Side-chain substitutions in a minibinder against Listeria dUTPase

The target is a dUTPase from Listeria, an enzyme that hydrolyses dUTP and so helps keep uracil out of DNA. The sequence used here may represent just one domain of the protein.

Target sequence: MNLVKMLAAQNDFDQQVIASHGIQWTDEEYFRNTLVALDIELSEFANEAQWFKVWKKDKQINQEKLLEEYIDALHFMLSIANQKNFEGFMSIYIDAIEELRESGFDGGLNGIYLELKHNLLRMTEADDGQEFVLKYAKSEYSFKMSWYLFIAIGMIGFDFTIEQIETAYFQKMNINKKRQKNGY

The site is built from helices and loops. The target's helices supply nonpolar and aromatic residues, including Ala96, Leu100, Met145 and Tyr148, along with the acidic Asp95, Glu99 and Glu115. Its loops add Tyr93, Phe105, Asp106 and the stretch from Val133 to Tyr136.

The starting binder has 70 residues and three helices, of which the first makes most of the contacts. Its sequence is: SNKEIASKFGIKLLALMVLFLLLEQIGRPIDKSLIKEAAKLINEFIEENGGKATEDQLEDMGEELFEKFK

Structure prediction before any mutation:
């Protein structure tokens, strides 16, 4: 996955949205708004994936819509990385994630999803100048874990390939750029 | 600094990524055989500790694995 190209494309798009809409947020206001947007998109992803809907007898999964909701969340993950200068915490050994497939998620999709949400929320807590885990600041660790868990959900939970994720990202970015230029 | 890490999957993933960061710093190649053996040892550690790890336990495990694979 070409994170450098994706982060650059995301930064260009985000700067255009800020400029064209006259957004005058502080950095913290912008960050918190981005987290709310990410939280909503992850909820929309879960709603399409339907694993938690135990009352539903026929769970017909729209795979195109499922990937689209995942990509919508990915856009906001990349936006956060650019805003916080956290790109250095996004390096992943894909083979390490694949090796953990056999052990699976403790607590299933519910467990891993709630852990992801917990780490996202922890990013809003103030760093206290102390090392949190393994010499990371609290926000750095929380972003790093959020990113790893997000990718693991896609790859292990829903069998997305890295190639599918990258391809769908740039396809959606092209649509979003056209919509932004046409006055959406 | 003995905060528990939330899940077994999260612990395993973090331990592997910390190990690989350390191995990269000394130029040690990381292949699928190393990844598989490291994952096995991490899983055994977690099972021996009742499915939990503190920060200190995770750091001790990471150093032990680094010494083994370097």
């Amino acid at each position: 996955m070409n994170l450098v190209k994706m982060l650059a494309a995301q930064n260009d798009f985000d700067q255009q949205v800020i400029a064209s809409h006259g957004i005058q947020w502080t950095d913290e206001e912008y960050f918190r708004n981005t987290l709310v947007a990410l939280d909503i998109e992850l909820s929309e992803f879960a709603n399409e994936a339907q694993w938690f809907k135990v009352w539903k007898k026929d769970k017909q999964i729209n795979q195109e819509k499922l990937l689209e909701e995942y990509i919508d969340a990915l856009h906001f993950m990349l936006s956060i990385a650019n805003q916080k200068n956290f790109e250095g915490f996004m390096s992943i050994y894909i083979d390490a994630i694949e090796e953990l497939r056999e052990s699976g998620f403790d607590g299933g999709l519910n467990g891993i999803y709630l852990e992801l949400k917990h780490n996202l929320l922890r990013m809003t807590e103030a760093d206290d100048g102390q090392e949190f885990v393994l010499k990371y600041a609290k926000s750095e660790y929380s972003f790093k874990m959020s990113w790893y868990l997000f990718i693991a959900i896609g790859m292990i939970g829903f069998d997305f390939t890295i190639e599918q994720i990258e391809t769908a990202y740039f396809q959606k970015m092209n649509i979003n750029k056209k919509r932004q230029k046409n006055g959406y | 600094s003995n905060k528990e890490i939330a899940s077994k999957f999260g612990i395993k993933l973090l331990a592997l990524m910390v190990l690989f960061l350390l191995l990269e710093q000394i130029g040690r190649p990381i292949d699928k055989s190393l990844i598989k053996e490291a994952a096995k040892l991490i899983n055994e550690f977690i099972e021996e500790n009742g499915g939990k790890a503190t920060e200190d336990q995770l750091e001790d495990m990471g150093e032990e694995l680094f010494e083994k694979f370097k």

The structures and binding effects described here are all computed, and only experiments could confirm them. Each step makes one substitution in the binder and compares the result with the parent, meaning the best design up to that point.

Step 1 makes p.Ile5Leu in the binder's N-terminal loop, where Ile5 has no consistent contact with the target. Predicted affinity is essentially unchanged, and the parent is kept. Leu5 only grazes target Arg122, so the exchange of isomers probably lies too far toward the edge of the interface to matter.

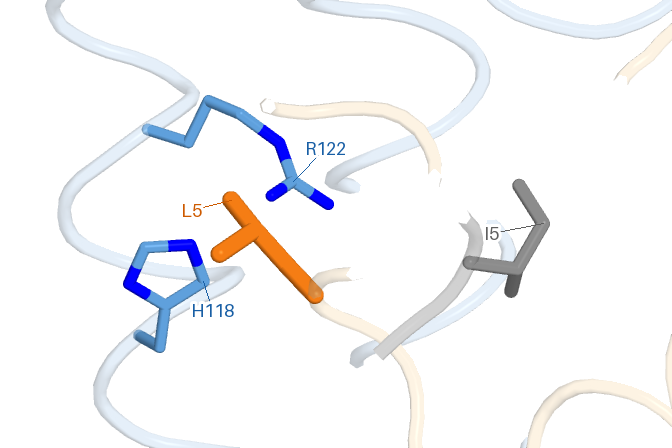
The p.Ile5Leu substitution, with the old binder overlaid on the new pose, the old side chain in gray, the new one in orange, and target His118 and Arg122 in blue. Only one of the repeated predictions is pictured each time, with dashes for its possible hydrogen bonds; the text goes by what most predictions agree on, which may be fewer bonds.

Step 2 makes p.Leu58Ile in the binder's third helix, where Leu58 lightly touches target Leu134. The predicted effect is positive, and this variant becomes the parent. Ile58 has no lasting target contact in this model. Elsewhere, binder Lys12 comes to lie against target Glu99 and hydrogen-bonds to its backbone, while binder Lys3 approaches the like-charged target Arg122. Binder Ser7, Phe9 and Leu14 lose their contacts with target Glu115, Ile156 and Met145, respectively. These mixed changes do not clearly explain the gain.

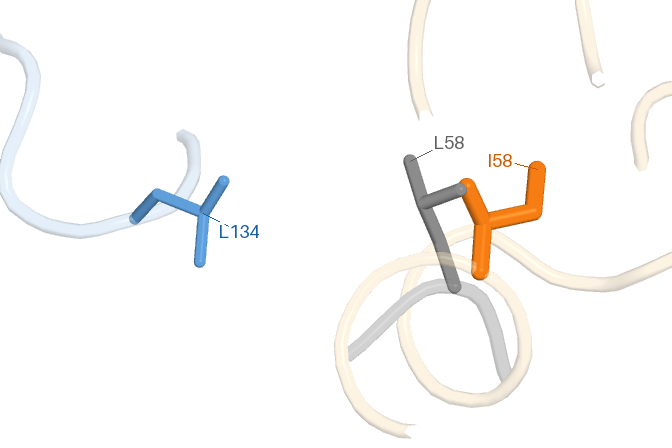
The p.Leu58Ile substitution, shown with target Leu134.

Step 3 tests p.Lys32Tyr in the second helix, where binder Lys32 rests against target Asp95. The substitution is predicted to be harmless but brings no advantage, so lysine stays. Tyr32 rests against the same aspartate, which suggests that this contact does not depend on a positive charge.

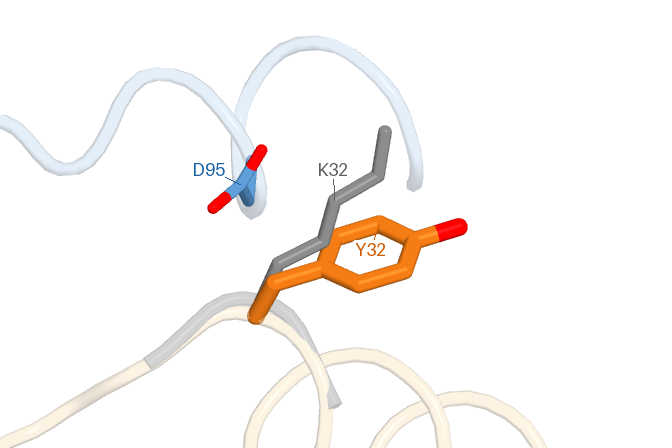
The p.Lys32Tyr substitution, shown with target Asp95.

Step 4 returns to the N-terminal loop with p.Ser7Asn. In the parent, Ser7 makes only a glancing contact with target Asp106. Predicted affinity falls, and serine is retained. Asn7 brushes target Asp106 and Glu115. At target Glu99, binder Ile35 and Lys36 gain contact, but binder Lys12 loses both its packing and its hydrogen bond. The larger amide may disturb the seating of the first helix, which begins at the next residue.

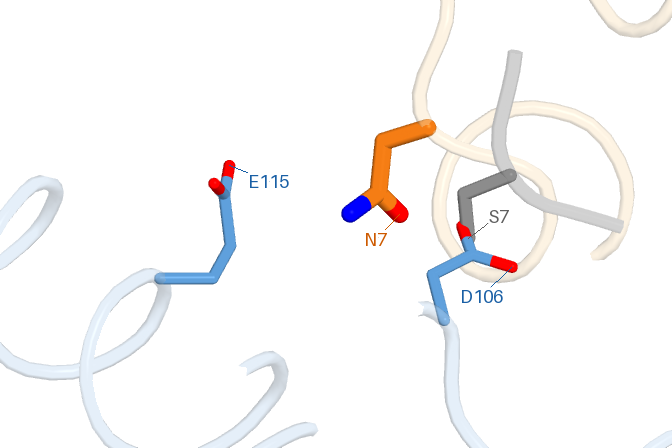
The p.Ser7Asn substitution, shown with target Asp106 and Glu115.

Step 5, p.Ser7Lys, replaces the same serine beside target Asp106. This variant is expected to be a much weaker binder and is set aside. Lys7 forms a salt bridge with target Glu115 but also lies near the positive charge of target Arg122, and the binder shifts on the target. The backbone hydrogen bond between binder Lys8 and target Asp106 gives way to ones involving binder Gly10, Ile11 and Lys12, and binder Phe9 leaves target Leu100. Taken with the asparagine result, this suggests that position 7 suits a small residue, and that a salt bridge cannot repay the disruption around it.

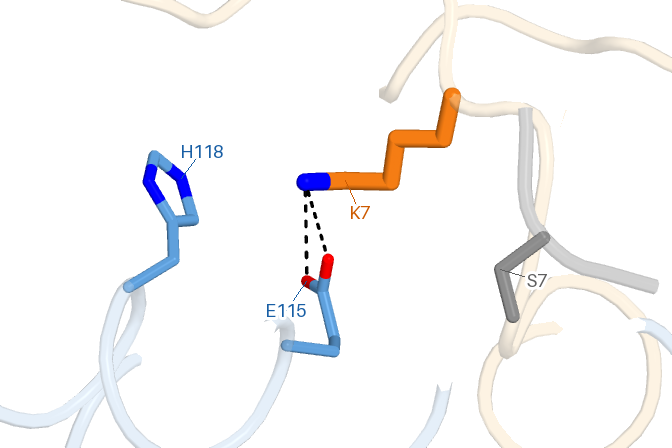
The p.Ser7Lys substitution, with the old binder overlaid on the new pose and target Glu115 and His118 drawn.

Step 6 makes p.Ala39Gly in the second helix, removing a methyl group that sits against target Glu99. The predicted effect is neutral, and the parent stands. Gly39 hardly reaches the glutamate, which now forms a salt bridge with binder Lys12. Either the methyl contributes little or the new ion pair offsets its loss.

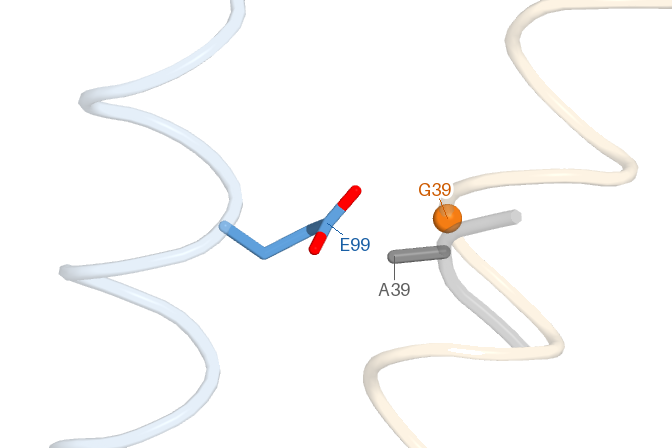
The p.Ala39Gly substitution, shown with target Glu99.

Step 7 introduces p.Ile35Trp one turn earlier in that helix, where binder Ile35 fits against target Tyr93, Asp95 and Ala96. The substitution is predicted to be harmful and is not kept. Trp35 retains those partners and adds target Glu99, and some packing is gained elsewhere. However, binder Glu24 loses its hydrogen bond to target Tyr93, and binder Lys12 no longer lies against target Glu99. The bulky indole probably crowds its neighbors, so a wider set of contacts need not mean a better fit.

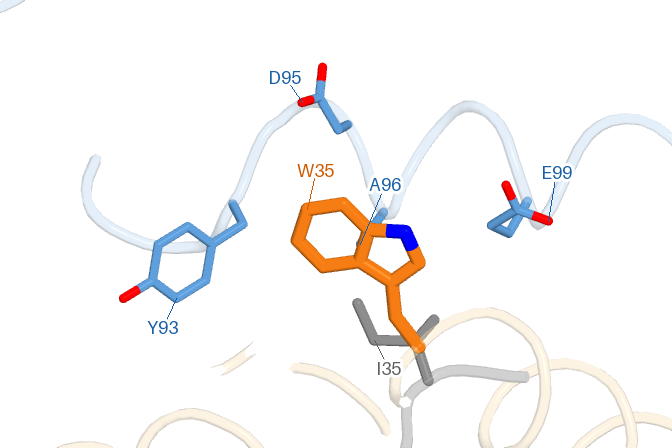
The p.Ile35Trp substitution, shown with target Tyr93, Asp95, Ala96 and Glu99.

Step 8, p.Ile35Lys, puts a flexible, charged side chain where the isoleucine meets target Tyr93, Asp95 and Ala96. Predicted affinity falls sharply, so isoleucine remains. Lys35 forms a salt bridge with target Asp95 and still touches Ala96, but gives up Tyr93. Binder Lys12 loses its hydrogen bond to target Glu99, and binder Leu13 and Lys32 come away from target Leu100 and Asp95, respectively. Both results at position 35 are consistent with a preference for a nonpolar side chain of moderate size. Lysine may pay an added price for drawing its charge partly out of water.

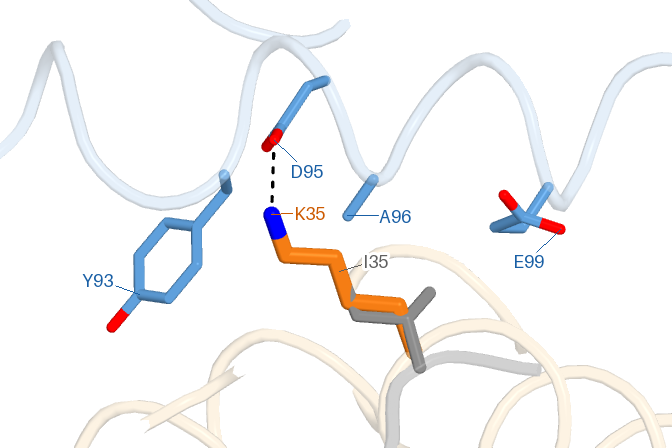
The p.Ile35Lys substitution, shown with target Tyr93, Asp95, Ala96 and Glu99.

Step 9 makes p.Leu16Phe in the middle of the first helix, where binder Leu16 is in light contact with target Ala96. Predicted affinity rises, and Phe16 joins Ile58 in the new parent. The ring lies across target Ala96, Glu99 and Leu100, while binder Lys12 gives up its packing against the latter two. Binder Phe9 gains contact with target Gly104, and binder Lys3 trades its approach to target Arg122 for a salt bridge with target Glu115. The likely main reason for the gain is that the broad ring covers nonpolar surface that leucine fills poorly.

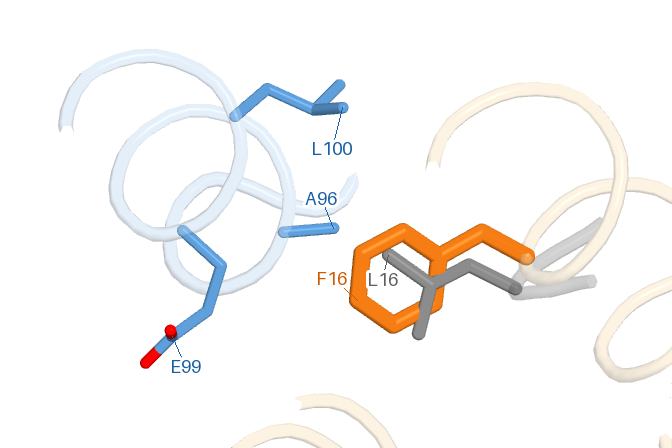
The p.Leu16Phe substitution, shown with target Ala96, Glu99 and Leu100.

Step 10 tests p.Leu21Tyr farther along the first helix, where binder Leu21 leans on target Leu134 and Tyr136. Predicted affinity holds level, and leucine is kept. Tyr21 meets the same loop residues, so the aromatic ring seems to be accommodated without finding anything new to cover.

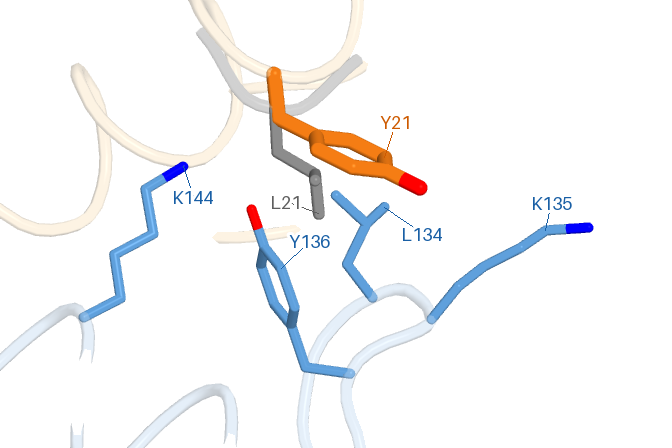
The p.Leu21Tyr substitution, shown with target Leu134, Lys135, Tyr136 and Lys144.

Step 11 makes p.Gln25Glu in the same helix, where binder Gln25 skims target Lys135. The variant is expected to bind about as well as the parent and is not carried forward. Glu25 sits against the lysine and forms a salt bridge with it. Ion pairs at the rim of an interface often yield little because both charges are already well hydrated, and that may be the case here.

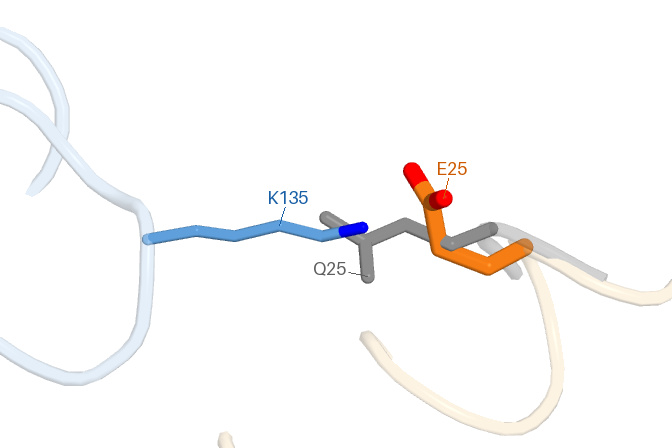
The p.Gln25Glu substitution, shown with target Lys135.

Step 12, p.Phe20Tyr, adds a hydroxyl to a ring in the first helix that contacts target Tyr93 and Ala96. The predicted effect is strongly negative, and phenylalanine stays. Tyr20 keeps the same partners. Farther away, binder Lys12 regains contact with target Leu100, and binder Ser7 loses a hydrogen bond that it makes to target Asp106 in the parent. The contacts alone do not explain so large an effect. One possibility is that the hydroxyl is buried where it has no hydrogen-bonding partner.

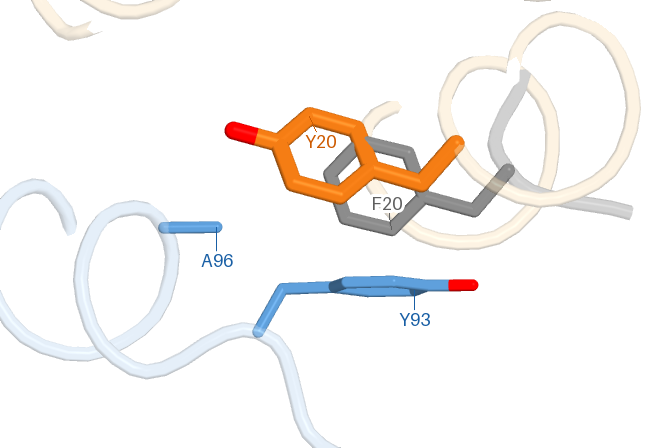
The p.Phe20Tyr substitution, shown with target Tyr93 and Ala96.

Step 13 makes p.Lys36Ile in the second helix, where binder Lys36 just reaches target Glu99. No appreciable change in affinity is predicted, and the parent is retained. Ile36 touches the glutamate just as lightly, which suggests that neither the charge nor the shape of these residues matters much to the interface.

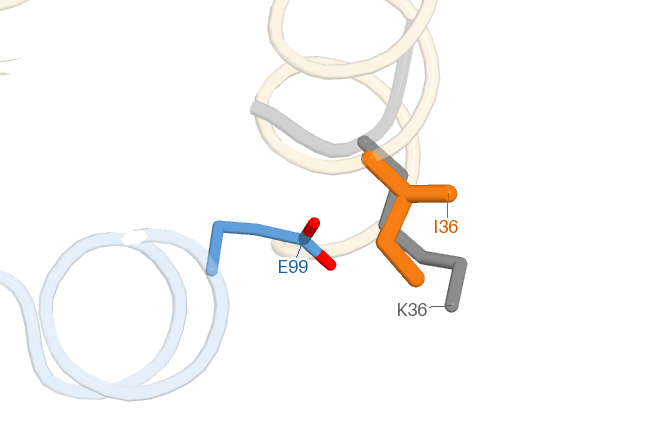
The p.Lys36Ile substitution, shown with target Glu99.

Step 14 introduces p.Gly10Leu near the start of the first helix, where binder Gly10 makes no persistent contact with the target. The substitution is predicted to be helpful, and the variant becomes the parent. Leu10 settles against target Glu115, which loses its salt bridge with binder Lys3. Binder Phe9 now reaches target Ile156, and binder Leu14 gains target Leu134 and Met145. Leucine may act by covering the hydrocarbon part of the glutamate. It also favors a helix far more than glycine does, and so may steady its neighbors against the target.

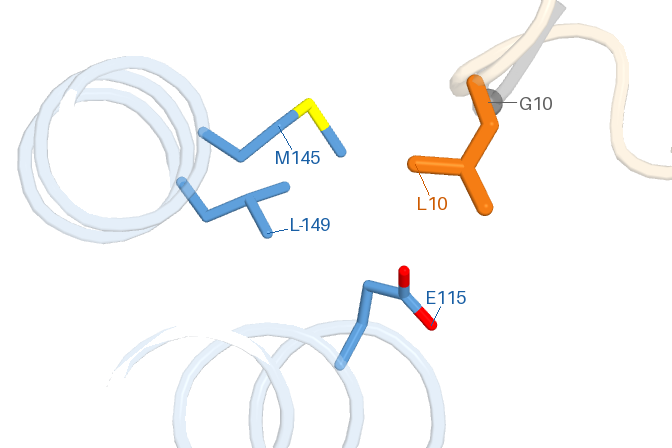
The p.Gly10Leu substitution, shown with target Glu115, Met145 and Leu149.

Step 15, p.Phe16Lys, replaces the binder ring that spans target Ala96, Glu99 and Leu100. The variant is expected to be a weaker binder, so Phe16 is kept. Lys16 touches target Ala96, and both it and binder Lys12 form salt bridges with target Glu99. However, position 16 no longer covers target Leu100, and binder Phe9 loses target Ile156. Since phenylalanine outranks both leucine and lysine, broad nonpolar coverage appears to be worth more here than charge pairing.

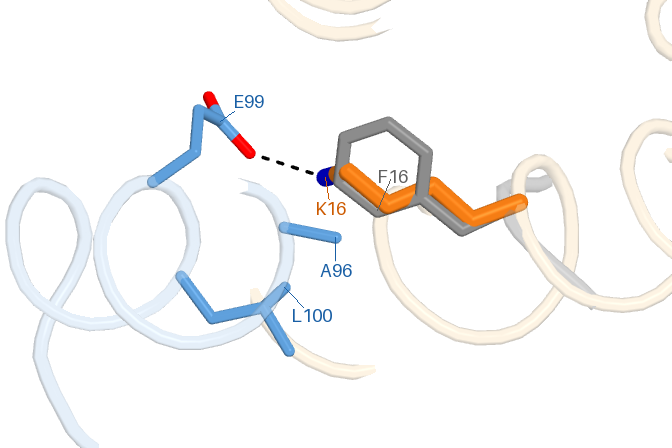
The p.Phe16Lys substitution, shown with target Ala96, Glu99 and Leu100.

The best design in the series is that of step 14, p.Gly10Leu/p.Leu16Phe/p.Leu58Ile. It is expected to be a much stronger binder than the starting design, and its interface is modelled with confidence.

Final sequence: SNKEIASKFLIKLLAFMVLFLLLEQIGRPIDKSLIKEAAKLINEFIEENGGKATEDQIEDMGEELFEKFK

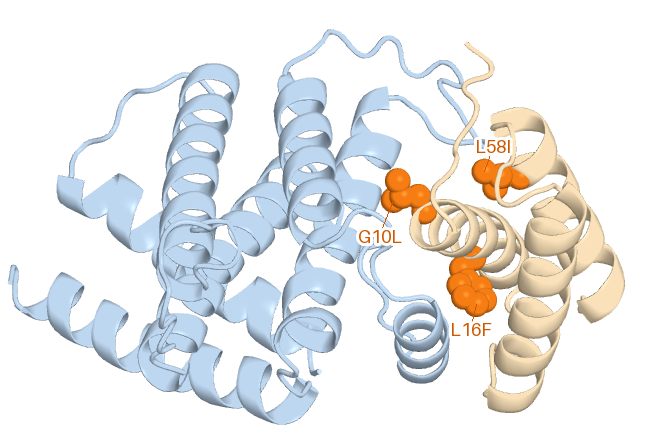
The whole final complex, with the target in pale blue, the binder in pale orange, and the side chains that differ from the start as orange spheres.

Against this target, the predictions favor a binder whose first helix presents a continuous nonpolar face. In the final model, binder Phe9 sits among target Leu100, Phe105, Ile112, Ala152 and Ile156, while binder Leu13, Leu14 and Met17 cover the region around target Tyr141, Met145 and Tyr148. These binder positions are not varied, so their importance is inferred from the structure alone. The substitutions support leucine over glycine at position 10 and phenylalanine at both 16 and 20. Outside that helix, the predictions favor a small serine at position 7, a medium-sized nonpolar isoleucine at 35, and isoleucine at 58, which meets target Leu134 in the final model. Hydrogen bonds border this core, linking binder residues 7 to 9 with target Asp106, binder Lys12 with target Glu99 and Ser103, and binder Glu24 with target Tyr93.

Binder positions 5, 21, 25, 32, 36 and 39 each tolerate the one alternative tried, with no predicted gain. The predictions argue against larger residues at position 7, a ring hydroxyl at 20 and the bulk of tryptophan at 35. They also argue against answering the target's acidic residues with lysine at 7, 16 or 35: each forms its salt bridge, yet nonpolar packing is lost and predicted affinity falls.